# Tuning a helical minibinder against a Crossiella response regulator

Our target was a DNA-binding response regulator of the NarL/FixJ family, from Crossiella. Here is its sequence, which may represent just one domain of the protein: MRFGGGGRVRAVLISGAPAMCEQLRLQLRFGDRVEVVDTVSACADGVPATRLYRPAVVVLSLGNRRGGCCRHLVRPLSMLAPVLVIIDRPDVPLVPKLLAAGARSFLVRGEYTVDELVNATTATARNIVHLSPAAATVLVDLLYARPVNVPF

The site combined several helices with the loops beside them. Against it we had a minibinder of 66 residues arranged in two helices, which began as: DYTEEDYEYFRELFDEFFDAMAEYAAKLRAEGVSEEEFARLTREKANQLLTEVFDKMEEYLRRRNQ

Predicted complex (target, then binder):
Amino acid sequence: MRFGGGGRVRAVLISGAPAMCEQLRLQLRFGDRVEVVDTVSACADGVPATRLYRPAVVVLSLGNRRGGCCRHLVRPLSMLAPVLVIIDRPDVPLVPKLLAAGARSFLVRGEYTVDELVNATTATARNIVHLSPAAATVLVDLLYARPVNVPF
Amino acid sequence: DYTEEDYEYFRELFDEFFDAMAEYAAKLRAEGVSEEEFARLTREKANQLLTEVFDKMEEYLRRRNQ
Repeated sequence: MRFGGGGRVRAVLISGAPAMCEQLRLQLRFGDRVEVVDTVSACADGVPATRLYRPAVVVLSLGNRRGGCCRHLVRPLSMLAPVLVIIDRPDVPLVPKLLAAGARSFLVRGEYTVDELVNATTATARNIVHLSPAAATVLVDLLYARPVNVPF
Repeated sequence: DYTEEDYEYFRELFDEFFDAMAEYAAKLRAEGVSEEEFARLTREKANQLLTEVFDKMEEYLRRRNQ
């Protein structure tokens, strides 16, 4: 993508919860560093929207609901753009599996500032990994429990 | 979609990541750093090393597709 000055990071936001989607959209626009080019509230539309808009980053906000979670999108999305996953605290144990599926960065809902959200989004667009402390802790804990032939 | 060969390479990269993290964590424990510093330093190291993993994955995929 060419920059002609004033370039913002183009992001597609995917969430299964419309109210959360709107909150994140407003937060991501703070400071004018991220342009949310599409907001998707249905999992089936996530990959088509990403393919259409060719964003620099996908922000995938996972719900805490059984059966309604868009986490199966991580792999196909990661083939199109770097993926920042926002996950609920109870689902933090899924971080290693989502990382193996291709997710680049992780934030834990309610455990980041707006500045951190924007910084994590722009870092992820540059292929730089950003981990919330809770996500990093899970990975470190695996070092002590990891058997030979880890399923990564 | 990734091939079996691609997954074997990615697995090797993640194995190297975990080996490096284990060595670093052991070094920090031997140095007796506080639990707060241990958490901070391992988070920073993980961010750095995972960024390198994804850089290698992208380089590999770029070369494979040429």

On the target, a loop running from Asn127 to Ser132 led into a helix bearing Pro133, Ala136, Val140, Leu142 and Leu143. The site also took in Leu99, Gly102 and Arg104, along with Arg75, Met79, Glu116 and the terminal Phe152.

All the structures and binding effects you will meet here were computed, and none was measured. Each candidate was made from the working design, meaning the best one up to that point, and was compared with it.

## T51I

The first candidate carried T51I, in the binder's second helix, and predicted affinity fell. Isoleucine kept threonine's branched shape but gave up its hydroxyl. Neither the starting design nor this candidate could be placed reliably on the target, so there were no contacts to explain the loss.

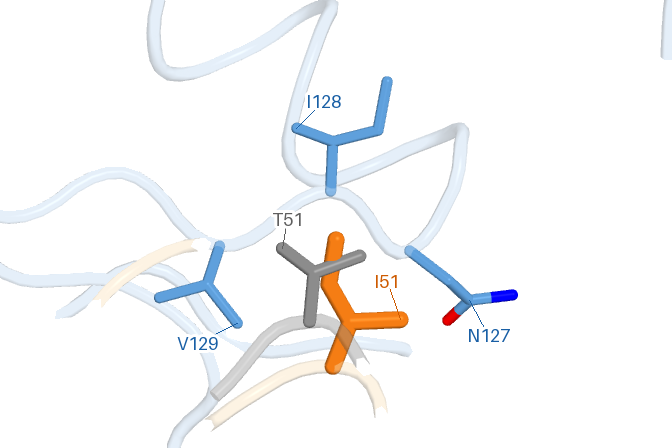
T51I near target Asn127, Ile128 and Val129, with the old side chain in gray, the new one in orange and the target's residues in blue. Here and below, any dashes link polar atoms that lie close in one sampled model; the text goes by what most predictions agree on, which may be fewer bonds.

## T51R

At the same position, T51R also gave a predicted loss. This time a short, neutral side chain became long and positively charged. The binding arrangement was still uncertain, which left the cause open, and we stayed with the starting design.

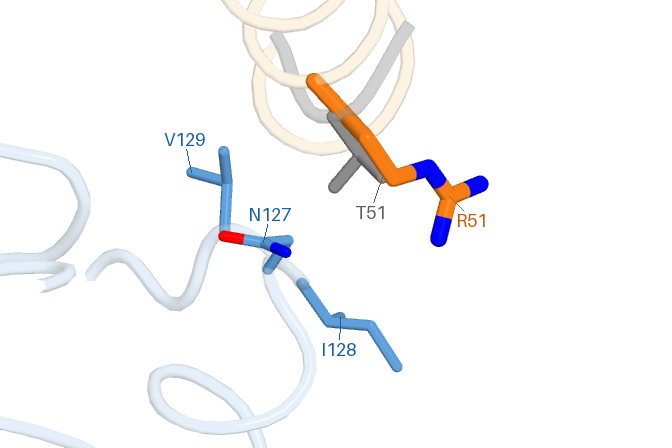
T51R beside target Asn127, Ile128 and Val129.

## Y7F and N47A

Next came Y7F in the first helix together with N47A in the second, and the result was a large predicted gain. The binder now took up a well-defined position. Its Phe7 lay against target Arg75 and Phe152, while its Ala47 nestled against target Val129 and Leu131.

Notice that both mutations removed polar groups. A small methyl group plausibly suited the valine and leucine better than an amide had, and phenylalanine offered a ring with no hydroxyl to satisfy. Since they arrived together, neither could take the credit alone. Both entered the working design.

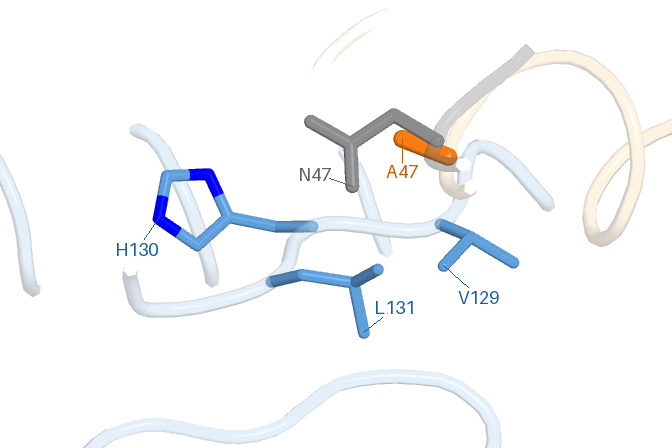
N47A with target Val129, His130 and Leu131.

## F18Y and F54Y

With F18Y and F54Y, predicted affinity fell sharply. In the working design, Phe18 on the first helix had rested against target Leu142 and Leu143, and Phe54 on the second had sat among target Leu99, Gly102, Arg104 and Val129. With a hydroxyl added to each ring, the binder no longer had a clear placement. Burying a hydroxyl without a partner is costly, and that may have been the trouble at either position.

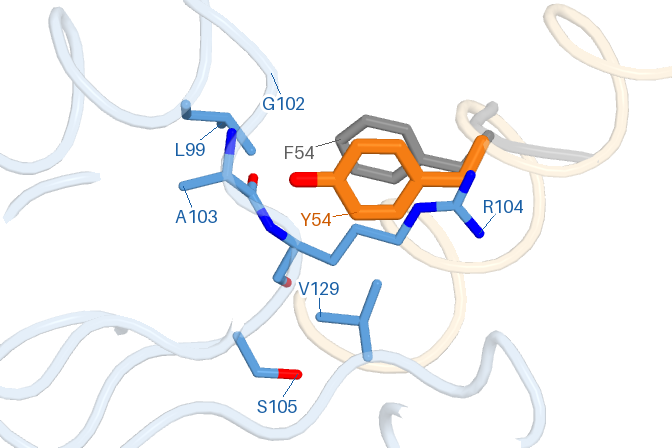
F54Y overlaid on the earlier design's pose, among target residues including Leu99, Gly102, Arg104 and Val129.

## R11K and F54Y

Pairing R11K with F54Y produced another large predicted loss. Binder Arg11, in the first helix, had leaned on target Phe152, and lysine lacked the flat guanidinium group that can lie against a ring. No dependable complex emerged. The tyrosine at position 54 was now common to two heavy losses, which cast suspicion on it, although it had been accompanied both times.

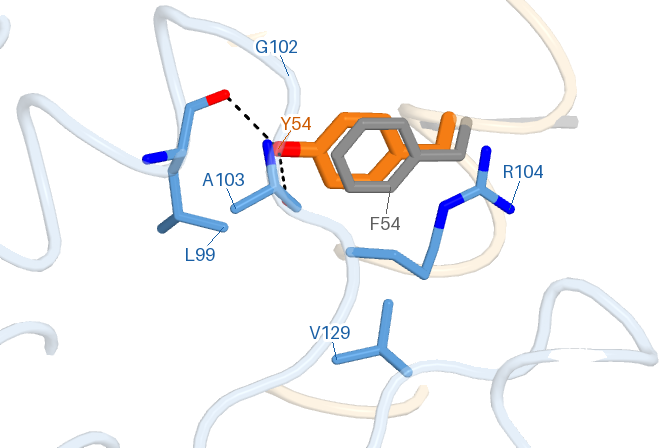
F54Y with target Leu99, Gly102, Ala103, Arg104 and Val129.

## D1N and N65D

The mutations D1N and N65D, at opposite ends of the binder, raised predicted affinity. Residue 1, in the opening loop, only grazed target Met79 both before and after. Residue 65, at the end of the second helix, had no lasting contact in either form. In effect a negative charge had moved along the chain, and the contacts did not explain why that helped. Both mutations were carried forward.

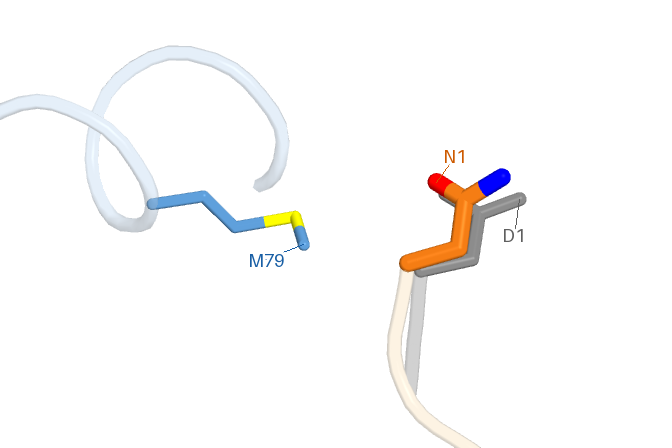
D1N next to target Met79.

## N1D and A47N

N1D and A47N restored two starting residues, and brought a predicted loss. The binder settled differently, and its Asp1 lost the faint contact with target Met79. Where Ala47 had fitted against target Val129 and Leu131, Asn47 merely brushed Ile128, Val129 and His130. That was consistent with this loop preferring a small nonpolar neighbor, though the mutation at position 1 may have contributed. The working design kept Asn1 and Ala47.

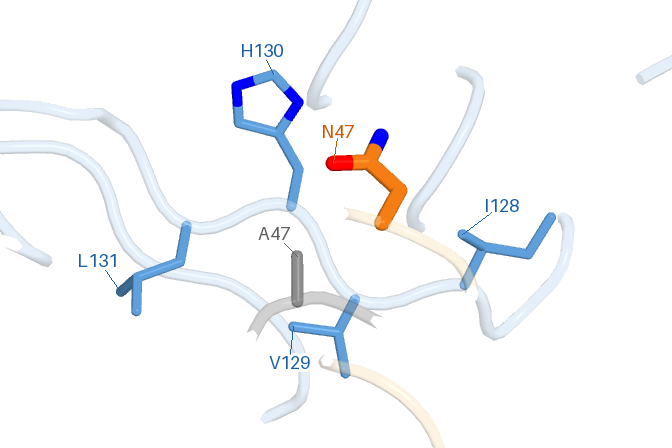
A47N alongside target Ile128, Val129, His130 and Leu131.

## A46Y

One residue earlier in the second helix, A46Y sent predicted affinity steeply down. Binder Ala46 had made only glancing contact with target Leu131, so you might have expected a larger side chain to add packing. Instead, the model lost its clear binding arrangement. Probably there was too little room for a tyrosine ring.

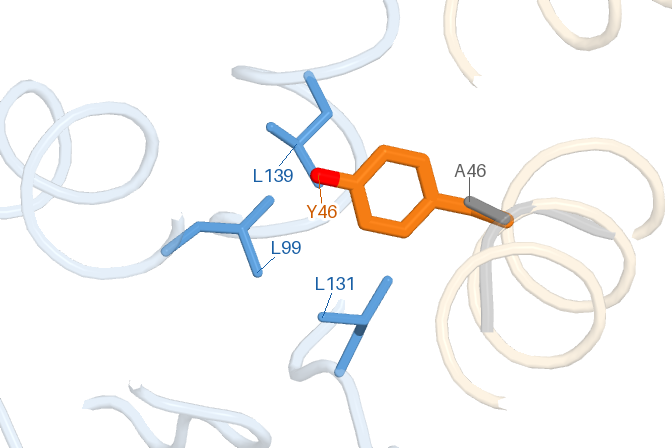
A46Y superimposed on the earlier design's pose, with target Leu99, Leu131 and Leu139.

## R43K and T51Y

The candidate with R43K and T51Y showed a large predicted loss. Both original residues had reached from the second helix to the target's main chain. Arg43 had hydrogen-bonded to the backbone of target Leu131 while lying against Pro133 and Ala136, and Thr51 had hydrogen-bonded to the backbone of target Val129.

The candidate could not be positioned with confidence. A shorter lysine and a much bulkier tyrosine could each have spoiled that geometry, and the pair did not tell us which mattered more.

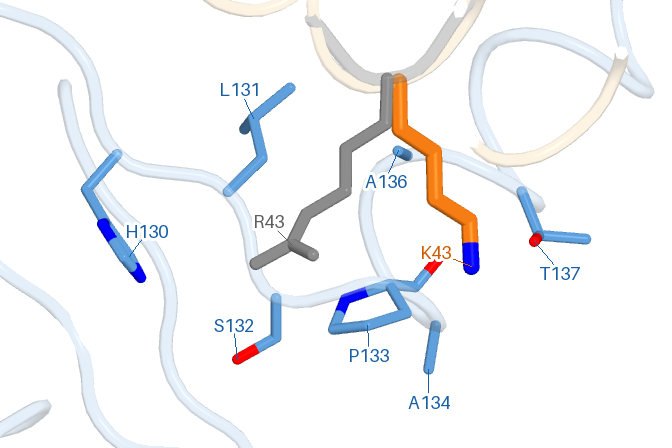
R43K laid over the earlier design's pose, with target residues including Leu131, Pro133 and Ala136.

## T51S

With T51S alone, predicted affinity dropped a long way. Serine retained a hydroxyl that could in principle have bonded to the backbone of target Val129, yet the complex became uncertain. The likely lesson was that threonine's methyl group mattered too, perhaps by orienting the hydroxyl. Recall that isoleucine, branched but without a hydroxyl, had also lost, though in a design with no settled placement. Thr51 stayed.

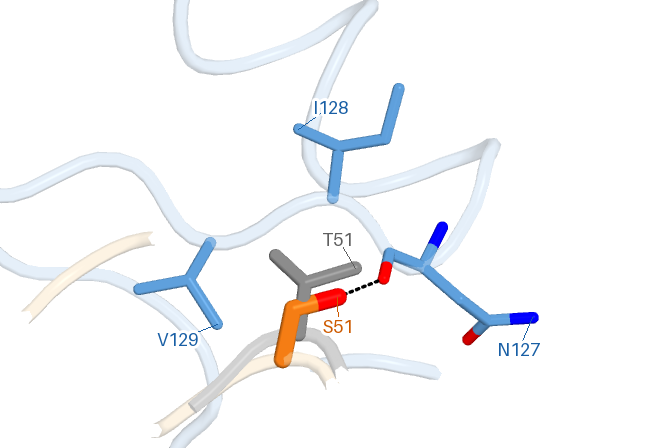
T51S near target Asn127, Ile128 and Val129.

## A22V and F54H

Combining A22V with F54H led to a large predicted loss. Binder Ala22, in the first helix, had just skimmed target Leu143, while Phe54 had occupied the patch around target Leu99 and Val129. The candidate had no reliable fit. Histidine, smaller and more polar, may have filled that patch poorly, but valine also added bulk and is less comfortable in a helix than alanine.

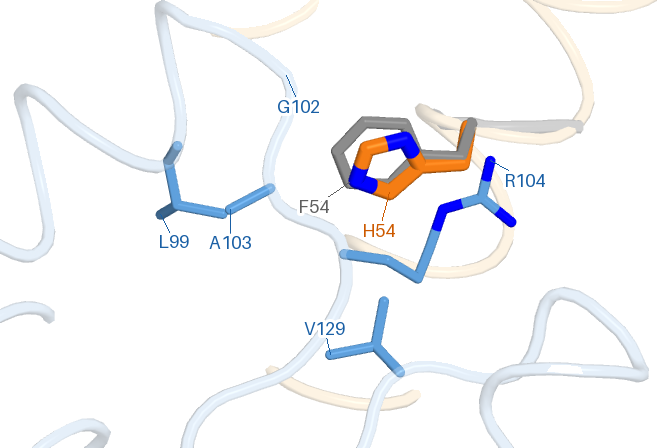
F54H among target Leu99, Gly102, Ala103, Arg104 and Val129.

## M21N

The single mutation M21N, in the first helix, lowered predicted affinity greatly. Methionine had laid its flexible, nonpolar side chain against target Leu143. Asparagine was shorter and polar, and with it the binder's position became unclear. Presumably it could not replace that hydrophobic contact, and it may have weakened the helix as well.

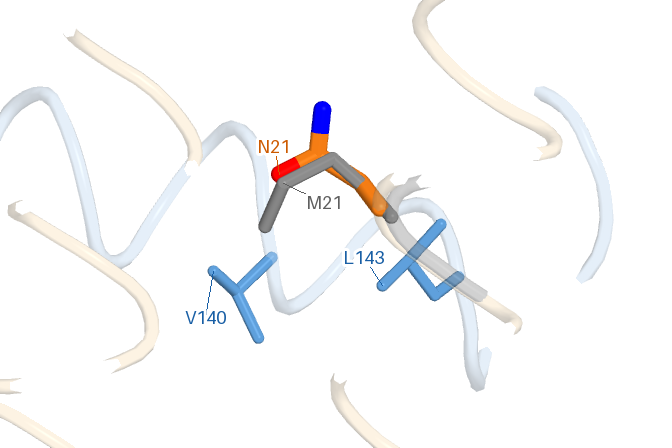
M21N overlaid on the earlier design's pose, beside target Val140 and Leu143.

## R43Y

R43Y, on its own, gave a large predicted loss. Arginine had combined a hydrogen bond to the backbone of target Leu131 with packing against Pro133 and Ala136, whereas tyrosine left no trustworthy complex. A rigid ring probably could not match arginine's reach and hydrogen-bonding geometry. The earlier lysine candidate fitted that reading, but here the position was tested alone.

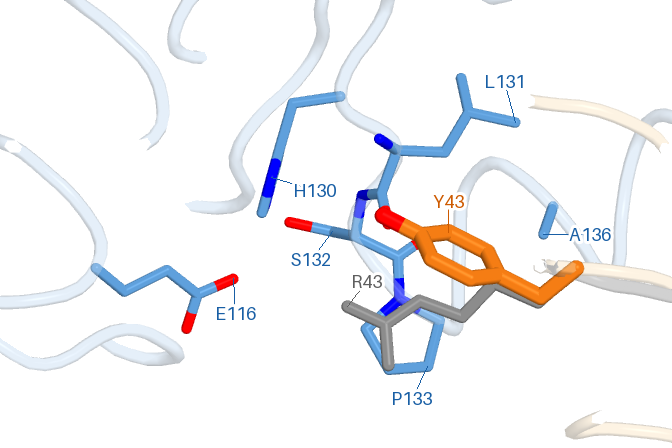
R43Y placed on the earlier design's pose, with target residues including Glu116, Leu131, Pro133 and Ala136.

## Y2A and F14K

When Y2A and F14K were made together, predicted affinity fell heavily. Tyr2, in the binder's opening loop, had covered target Met79, and Phe14, in the first helix, had met target Leu99 and Phe152. The candidate gave up both rings, put a charge where nonpolar surfaces had met, and had no definite placement. Either mutation might have been enough.

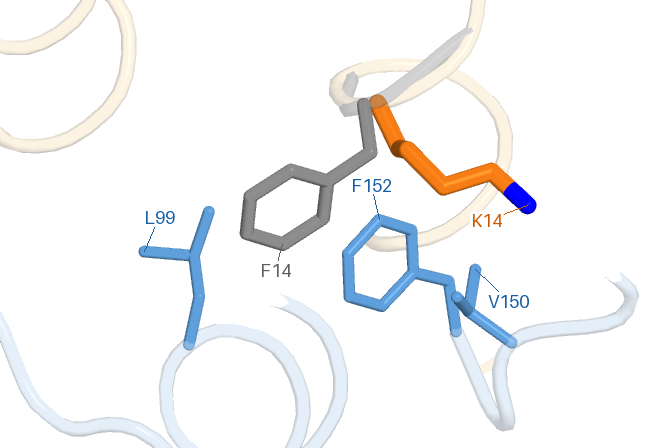
F14K superimposed on the earlier design's pose, with target Leu99, Val150 and Phe152.

## F18A and F54I

F18A and F54I together brought a large predicted loss. Binder Phe18 had been lying against target Leu142 and Phe152, and binder Phe54 against target Leu99, Gly102, Arg104 and Val129. Both replacements were nonpolar, yet the binder found no settled position. That suggested the size and flat shape of a ring mattered at one or both places.

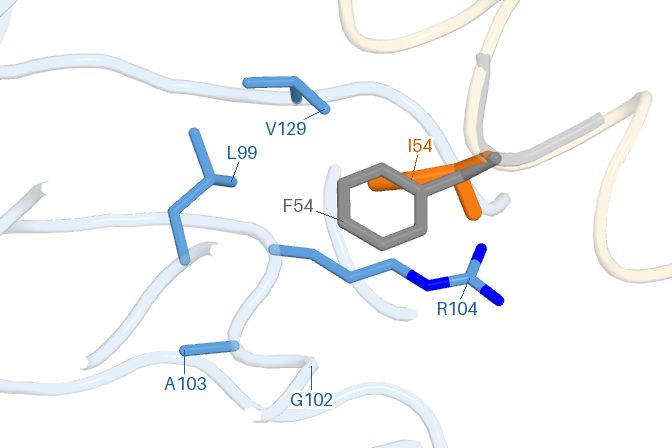
F54I laid over the earlier design's pose, among target Leu99, Gly102, Ala103, Arg104 and Val129.

## E58A

E58A, in the second helix, gave a large predicted loss. Binder Glu58 had formed a salt bridge with target Arg104. With alanine there, the binder adopted a different pose, in which Ala58 rested against target Leu99. That nonpolar contact apparently did not make up for the charge pair, which may have helped hold the helix in register. Glu58 was retained.

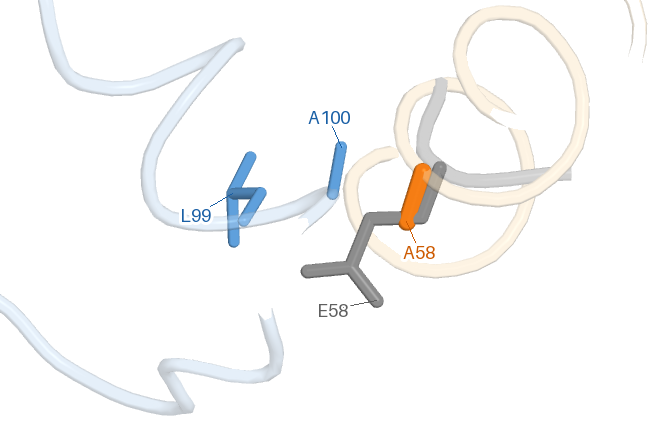
E58A with target Leu99 and Ala100, the old binder overlaid on the new pose.

## M57K

With M57K, also in the second helix, predicted affinity rose. Binder Met57 had made no lasting contact with the target, and Lys57 only grazed target Gly102. So light a touch hardly explained the gain, although lysine may have suited a partly exposed position better. The mutation was carried forward.

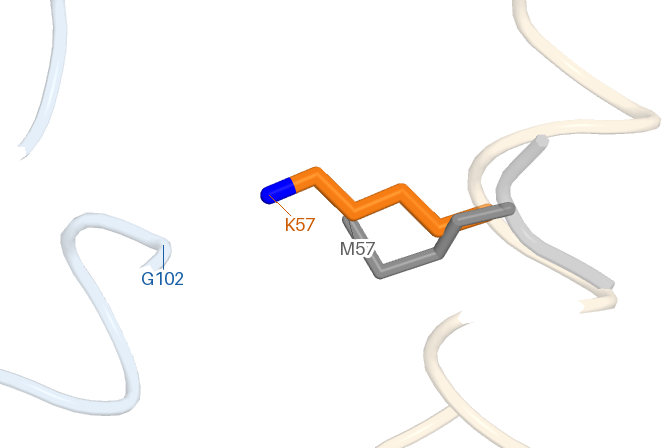
M57K beside target Gly102.

## D1N, Y7F, N47A, M57K and N65D together

That candidate was the best overall, with a confidently modelled interface and a large predicted gain over the start. Its sequence was: NYTEEDFEYFRELFDEFFDAMAEYAAKLRAEGVSEEEFARLTREKAAQLLTEVFDKKEEYLRRRDQ

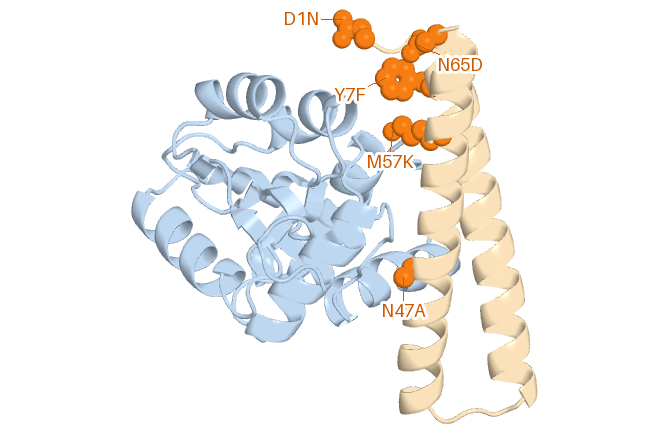
The whole final complex, with the target in pale blue, the binder in pale orange and the side chains that differ from the start as orange spheres.

So what did this target want? The predictions favored a broad nonpolar face. On the binder's second helix, a small Ala47, Leu50 and the ring of Phe54 covered the patch around target Leu99, Val129 and Leu131, while Phe38 met target Val140. On the first, Phe14, Phe18 and Met21 lay across target Leu99, Leu142, Leu143 and Phe152. The rings of binder Tyr2 and Phe7 extended that face toward target Arg75 and Met79.

They also favored precise polar anchors: threonine at 51 for the backbone of target Val129, glutamate at 58 for target Arg104, and arginine at 43 for the backbone of target Leu131 and, in the final model, a salt bridge with target Glu116.

And what should you avoid? Single mutations pointed to bulk at binder position 46, a short polar residue at 21, and replacing any of those anchors. Paired mutations argued, less directly, against an amide at 47 and against removing the rings at 2, 14, 18 and 54 or making them more polar. Overall, the predictions favored keeping the contact face nonpolar and closely fitted, with its polar anchors intact.